# Reading a minibinder's interface with a C2 domain protein

The target is a C2 domain-containing protein from flowering plants (Mesangiospermae).

Target sequence: MGEPVGMLKVIVVQGKRLVIRDFKSSDPYVIVKLGNQTAKTKVINSCLNPVWNEELSFSLMDPVGVLYLEVFDKDRFKADDKMGHAHLSLQPIVSAARLRQILGVSSGETTLRKVIPDPDNCLVRESCVSCINGEVVQDVWLRLCGVESGEIQLQIKLMDPPAAP

Starting minibinder, 71 residues: GKIIKYKLMELLVGDSGDVYVKSRASDKEAVKFLKANFHEFPNKKTAQKVIDHLEEDNDEEVILDIKEKAQ

This is the structural model for those sequences.
Amino acid sequence: MGEPVGMLKVIVVQGKRLVIRDFKSSDPYVIVKLGNQTAKTKVINSCLNPVWNEELSFSLMDPVGVLYLEVFDKDRFKADDKMGHAHLSLQPIVSAARLRQILGVSSGETTLRKVIPDPDNCLVRESCVSCINGEVVQDVWLRLCGVESGEIQLQIKLMDPPAAP
Amino acid sequence: GKIIKYKLMELLVGDSGDVYVKSRASDKEAVKFLKANFHEFPNKKTAQKVIDHLEEDNDEEVILDIKEKAQ
């Protein structure tokens, strides 16, 4: 059994330019998975640029995994349609938390890590991992795969940093 | 604090000004720099902990980019 690393807060902030699945619009919601843990946002009716600002919580265990997102169009009379998917490695935020401990960063705003867009990740743009007043935070924009358009903005926070060696 | 040509040495010493960061250093580049200049760091225990951590990390798109926002 792996050791607990901490509590991961995932804020599903918003989506942009989501695909149409029901005539002129969609009723989007996001399912977020980490290992065998699953959480989902509320549905935003008839909106291709939804703003959820919804906080989801996960237990983070060692070894550190990958966060998976799936976006769906809610349908009352048939199976929900897929609106794309994405993933996010949690290694960078865990690494940044470790660096925060090693370097003794506790106040202000300090960037510690940067993750670069790459063919093997879903990043739309560079993503910084920073310590803001003692809290390790990463802001990301993820391109949705399997669809013609769509991006999801997340903000993730690591509540309990790894134990010092 | 004094501004020195070793960006990580400033960070390891603490807090007396803007932190100067070598832009876009891979973990391998950062480890090479830290080892080559190890005797120059005032806190060698901290420098060694950074080296040990970065040697565990193999992810090429994750880079070291330490910046402190001025207050």

Every structure and every shift in binding described here is computed rather than measured.

## Charged residues in and near helix 1

With D27A, the binder ends up with far worse predicted binding than the starting design, our first baseline. D27, in the binder's first helix, forms a salt bridge with the target's R113. Alanine has no charge to offer the arginine, and the mutant cannot be placed reliably on the target, which suggests that this pairing helps anchor the complex. D27 stays.

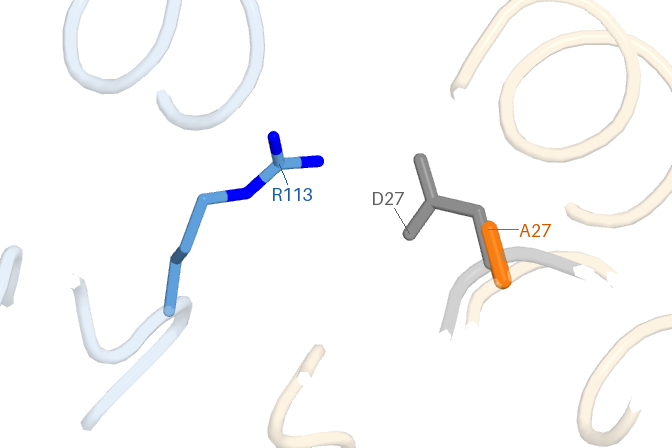
D27A beside the target's R113, with the old side chain in gray, the new one in orange and the target's residues in blue. The close-ups each come from a single predicted structure, whose polar contacts are dashed; a bond that most other predictions lack is treated as absent in the text.

Next comes the mutant with R24D and F38L, whose computed binding is on par with the baseline. The binder's loop residue R24 pairs with the target's E126 but lies near the like-charged K114. Aspartate pairs with K114 instead, so one salt bridge seems to replace another. Binder position 38, in helix 1, makes no lasting contact as either residue. Neither change is kept.

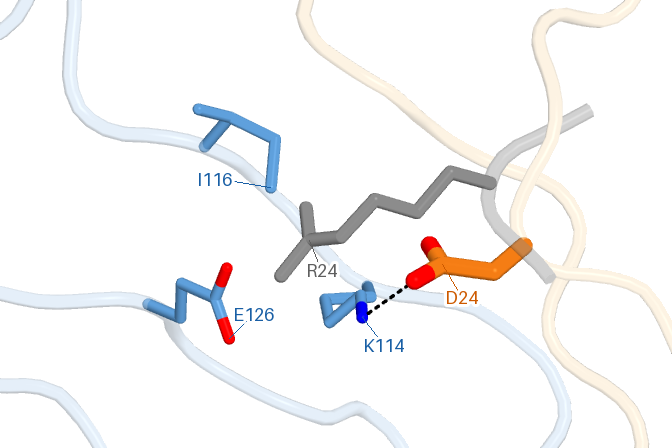
R24D shown with the target's K114, I116 and E126.

## Helix 2, strand 4 and the region around the target's R113

Together, V50I and E68H leave the binder no more or less sticky in the prediction. Valine and isoleucine at position 50, in helix 2, both only graze the target's I102 and L103. On strand 4, H68 gains a hydrogen bond to the target's T110, while the binder's K69 stops resting against the target's E109. Gain and loss may cancel, and the baseline stands.

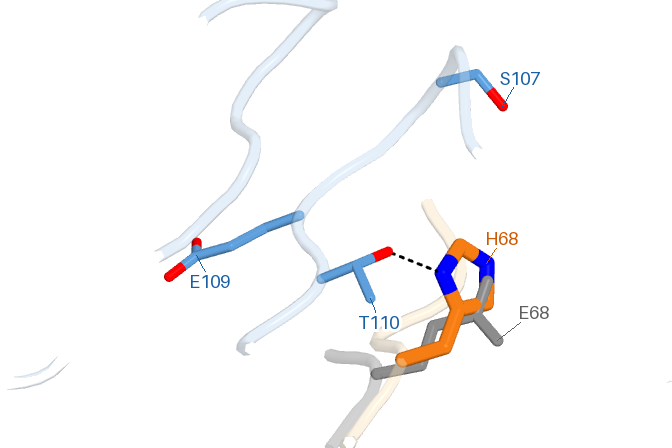
E68H shown with the target's S107, E109 and T110.

The D57S mutant is predicted to be a stronger binder than the baseline. In helix 2, D57 hydrogen-bonds to the target's Q91, whereas the smaller, neutral serine bonds to the target's R113. The binder's I66 also settles against the target's L103, although binder residues E61, K67 and K69 lose backbone hydrogen bonds. The benefit may come from this broader resettling as much as from the serine's own bond. D57S is carried forward.

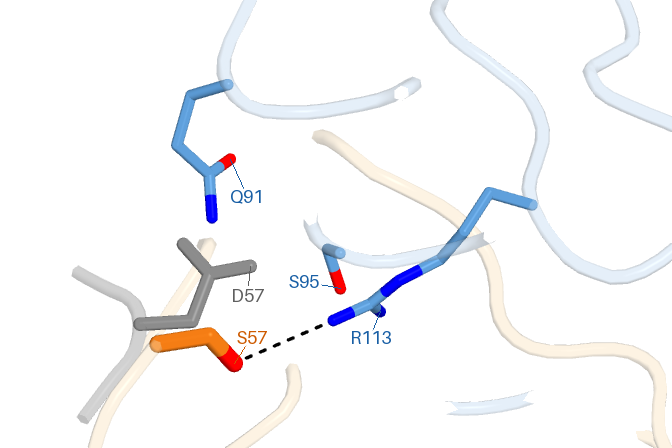
D57S shown with the target's Q91, S95 and R113.

As for D27L, the modelled binding ends up far worse. The salt bridge to the target's R113 is lost, and again no dependable bound arrangement emerges. Leucine offers more hydrophobic surface than alanine without rescuing the interaction, so the missing charge is the likely problem in both. The change is dropped.

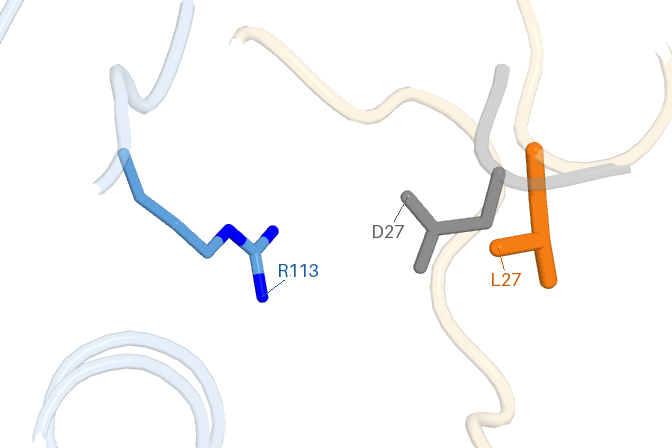
D27L shown with the target's R113.

For the mutant combining E61N and E68I, predicted binding is stronger than the baseline's. The binder's loop residue E61 lies against the target's D118, putting negative charges side by side, while neutral asparagine only brushes that area. On strand 4, I68 makes glancing contact with the target's L103, where glutamate had no steady partner. Relief of repulsion is a plausible explanation, but neither change is tested alone. Both join the baseline.

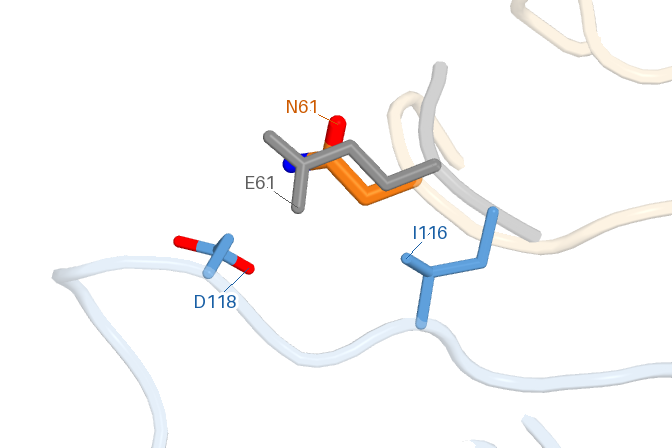
E61N shown with the target's I116 and D118.

## Helix 2 against the target's helix

E56D makes no real difference to how sticky the binder is expected to be. E56 only just reaches the target's R98, and the shorter aspartate has no consistent contact at all. Opposite charges can attract, but this loose pairing apparently contributes little. The baseline keeps E56.

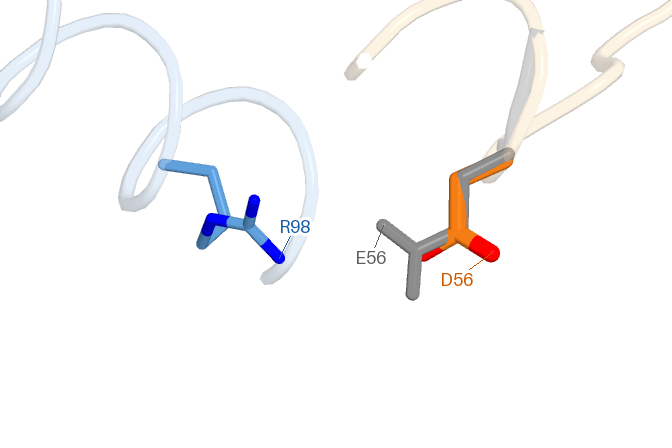
E56D shown with the target's R98.

The T46I mutant is much like the baseline in computed binding. Threonine and isoleucine both skim the target's I102 and L103 from helix 2. A more hydrophobic side chain might suit those neighbours, but isoleucine makes no firmer contact with them, and it is not adopted.

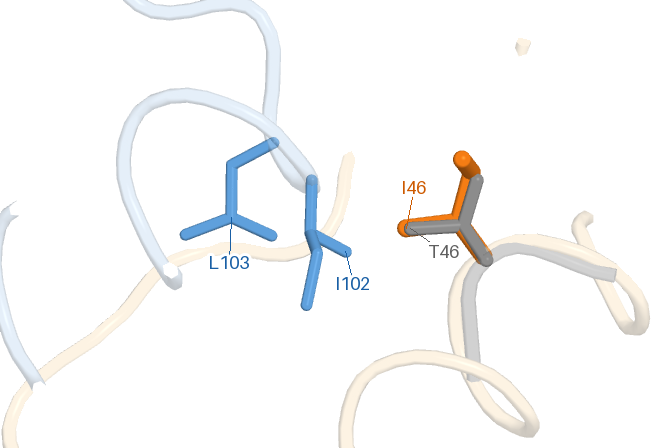
T46I shown with the target's I102 and L103.

With T46S and H53L, the binder is predicted to bind worse. H53 hydrogen-bonds to both the side chain and backbone of the target's S95 while nestling against R98, L99 and I102 on the same helix. Leucine keeps those latter contacts but loses the hold on S95. Serine at binder position 46 gives up only a faint touch on the target's L103. The lost hydrogen bonds are the likelier cause, though the paired changes leave that unproven. Both are discarded.

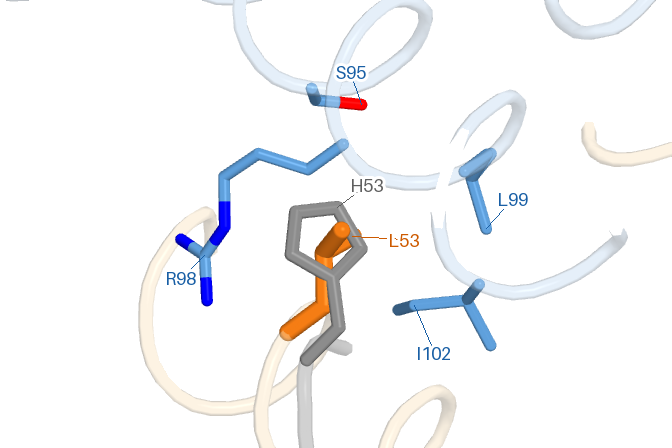
H53L shown with the target's S95, R98, L99 and I102.

Turning to V50F, we find modelled binding far weaker than the baseline's. Both side chains sit against the target's L99, but with phenylalanine, the binder's V62 and D65 lose backbone hydrogen bonds to the target's R113 and L112, respectively. The large ring probably lacks room and pushes strand 4 out of position, and a new contact between the binder's L64 and the target's R113 does not make up for it. V50 stays.

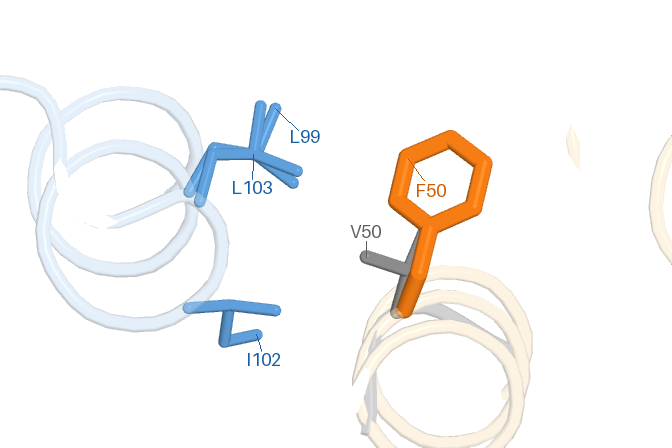
V50F shown with the target's L99, I102 and L103.

The combination of T46R and D59N renders the binder about as sticky as before, by prediction. R46 reaches the target's I102 and L103 and hydrogen-bonds to the backbone of I102. In the loop after helix 2, however, N59 gives up the salt bridge that D59 makes with the target's R113. These effects may offset each other, or both may be small. Neither change is retained.

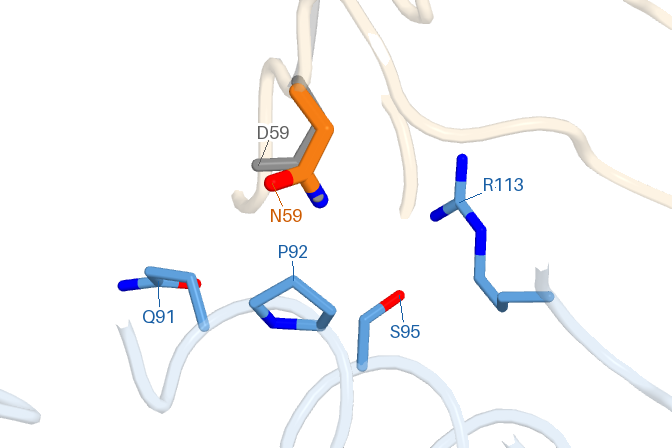
D59N shown with the target's Q91, P92, S95 and R113.

## Strand 4 and the other partners of the target's strand

The I66Y mutant is computed to be a far weaker binder than the baseline. On strand 4, I66 fits against the target's L103 and L112. Tyrosine keeps only L103, while the binder's V62 and D65 lose backbone hydrogen bonds and V62 leaves the target's P92. As with V50F, a bulky ring seems to disturb the pairing of the strands. I66 remains.

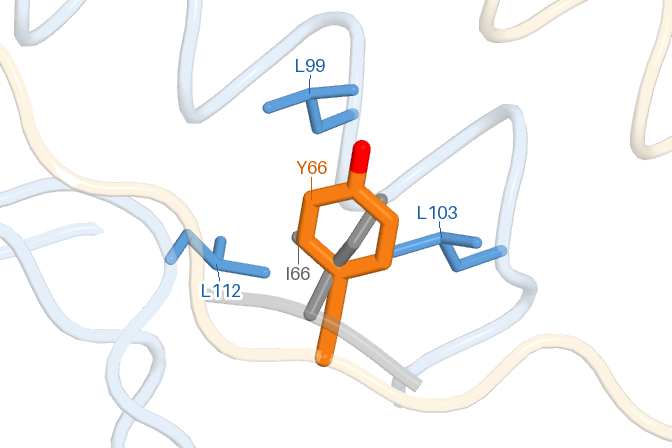
I66Y shown with the target's L99, L103 and L112.

As for N61Q, the binder is expected to bind about as well as before. The longer glutamine turns a light touch into a hydrogen bond with the target's D118, without a clear benefit. This fits the idea that avoiding a negative charge here matters more than the choice of neutral amide. N61 is kept.

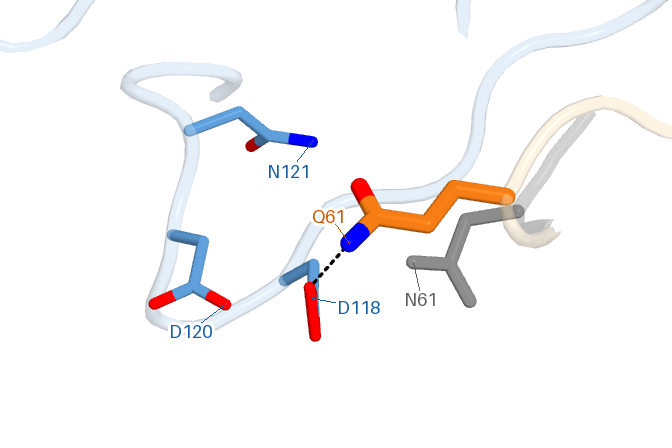
N61Q shown with the target's D118, D120 and N121.

In the case of I63G, predicted binding is stronger than the baseline's. I63, on strand 4, leans on the target's K114 and I116. Glycine loses those side-chain contacts, keeps the backbone pairing with K114 and adds a backbone hydrogen bond to the target's R113. Nearby, the binder's N61 gains a backbone bond to the target's I116 and contact with D118, and the binder's D65 meets the target's T111. Removing isoleucine may let the strands fit together better. I63G enters the baseline.

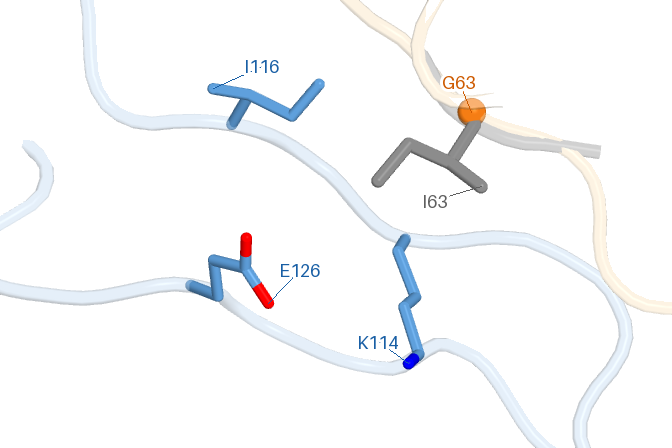
I63G shown with the target's K114, I116 and E126.

Tried on this baseline, D27L renders the binder far less sticky in the prediction. This time leucine is modelled in marginal contact with the target's R113, in place of aspartate's salt bridge. The changes adopted elsewhere apparently do not relieve the need for that charge pair, so D27 stays.

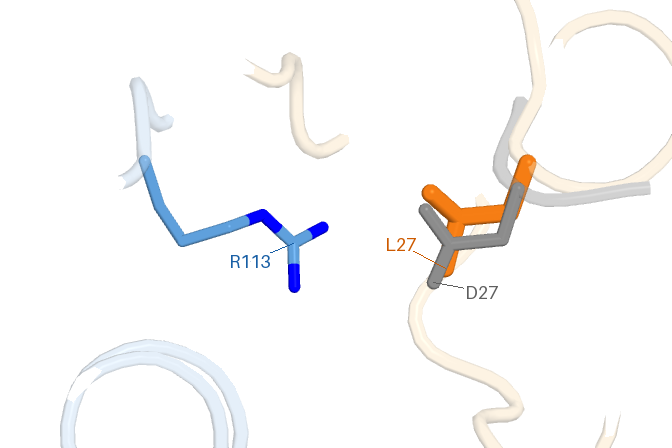
D27L shown beside the target's R113.

The G63Y mutant is about level with the baseline in predicted binding. Tyrosine preserves the backbone pairing with the target's K114 and lies against I116, while the binder's L64 gains contact with the target's L99. In exchange, position 63 loses its bond to the target's R113, and the binder's N61 loses its hold on the target's I116 and D118. Since a large residue matches glycine, small size alone cannot explain glycine's edge over isoleucine, whose branched shape may simply fit less well. G63 is retained.

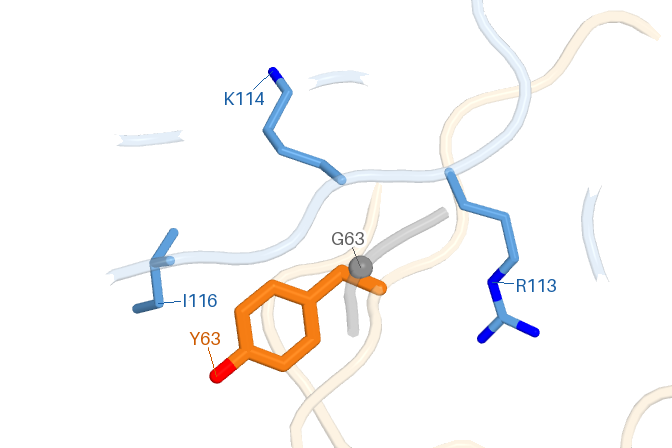
G63Y shown with the target's R113, K114 and I116.

## The interface as a whole

The best design of the series carries D57S, E61N, I63G and E68I. Its predicted binding is far better than that of the start, and its interface is modelled with confidence.

Final sequence: GKIIKYKLMELLVGDSGDVYVKSRASDKEAVKFLKANFHEFPNKKTAQKVIDHLEESNDENVGLDIKIKAQ

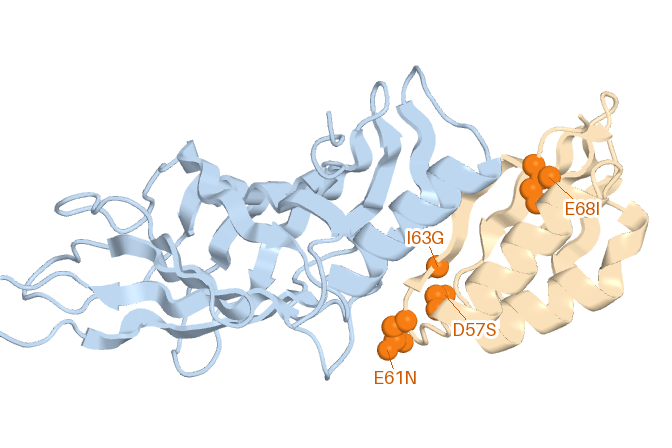
The whole final complex, with the target in pale blue, the binder in pale orange and the side chains that differ from the start as orange spheres.

The predictions favor a binder that offers negative charge to the target's R113. The binder's D27 is the clearest requirement, since alanine and leucine both cost heavily. Its D59 pairs with the same arginine but can be replaced, at least alongside T46R. Serine is preferred to aspartate at binder position 57, although it holds no steady contact in the final complex to explain why.

Along the target's helix, the favored binder has H53 to hydrogen-bond with the target's S95, and modest aliphatic side chains for the hydrophobic patch: V50 against the target's L99, and I66 against its L103 and L112. Binder positions 46 and 56 appear more forgiving.

Along the target's strand and adjoining loop, from L112 to I116, the predictions favor backbone hydrogen bonds from binder residues 61, 62, 63 and 65, with the binder's V62 tucked against the target's P92, R113 and V115. Glycine or tyrosine serves at position 63, and a neutral amide at 61. The things to avoid are a nonpolar residue at 27, aromatic bulk at 50 or 66 and, more tentatively, a side chain that cannot hydrogen-bond at 53 or a negative charge facing the target's D118.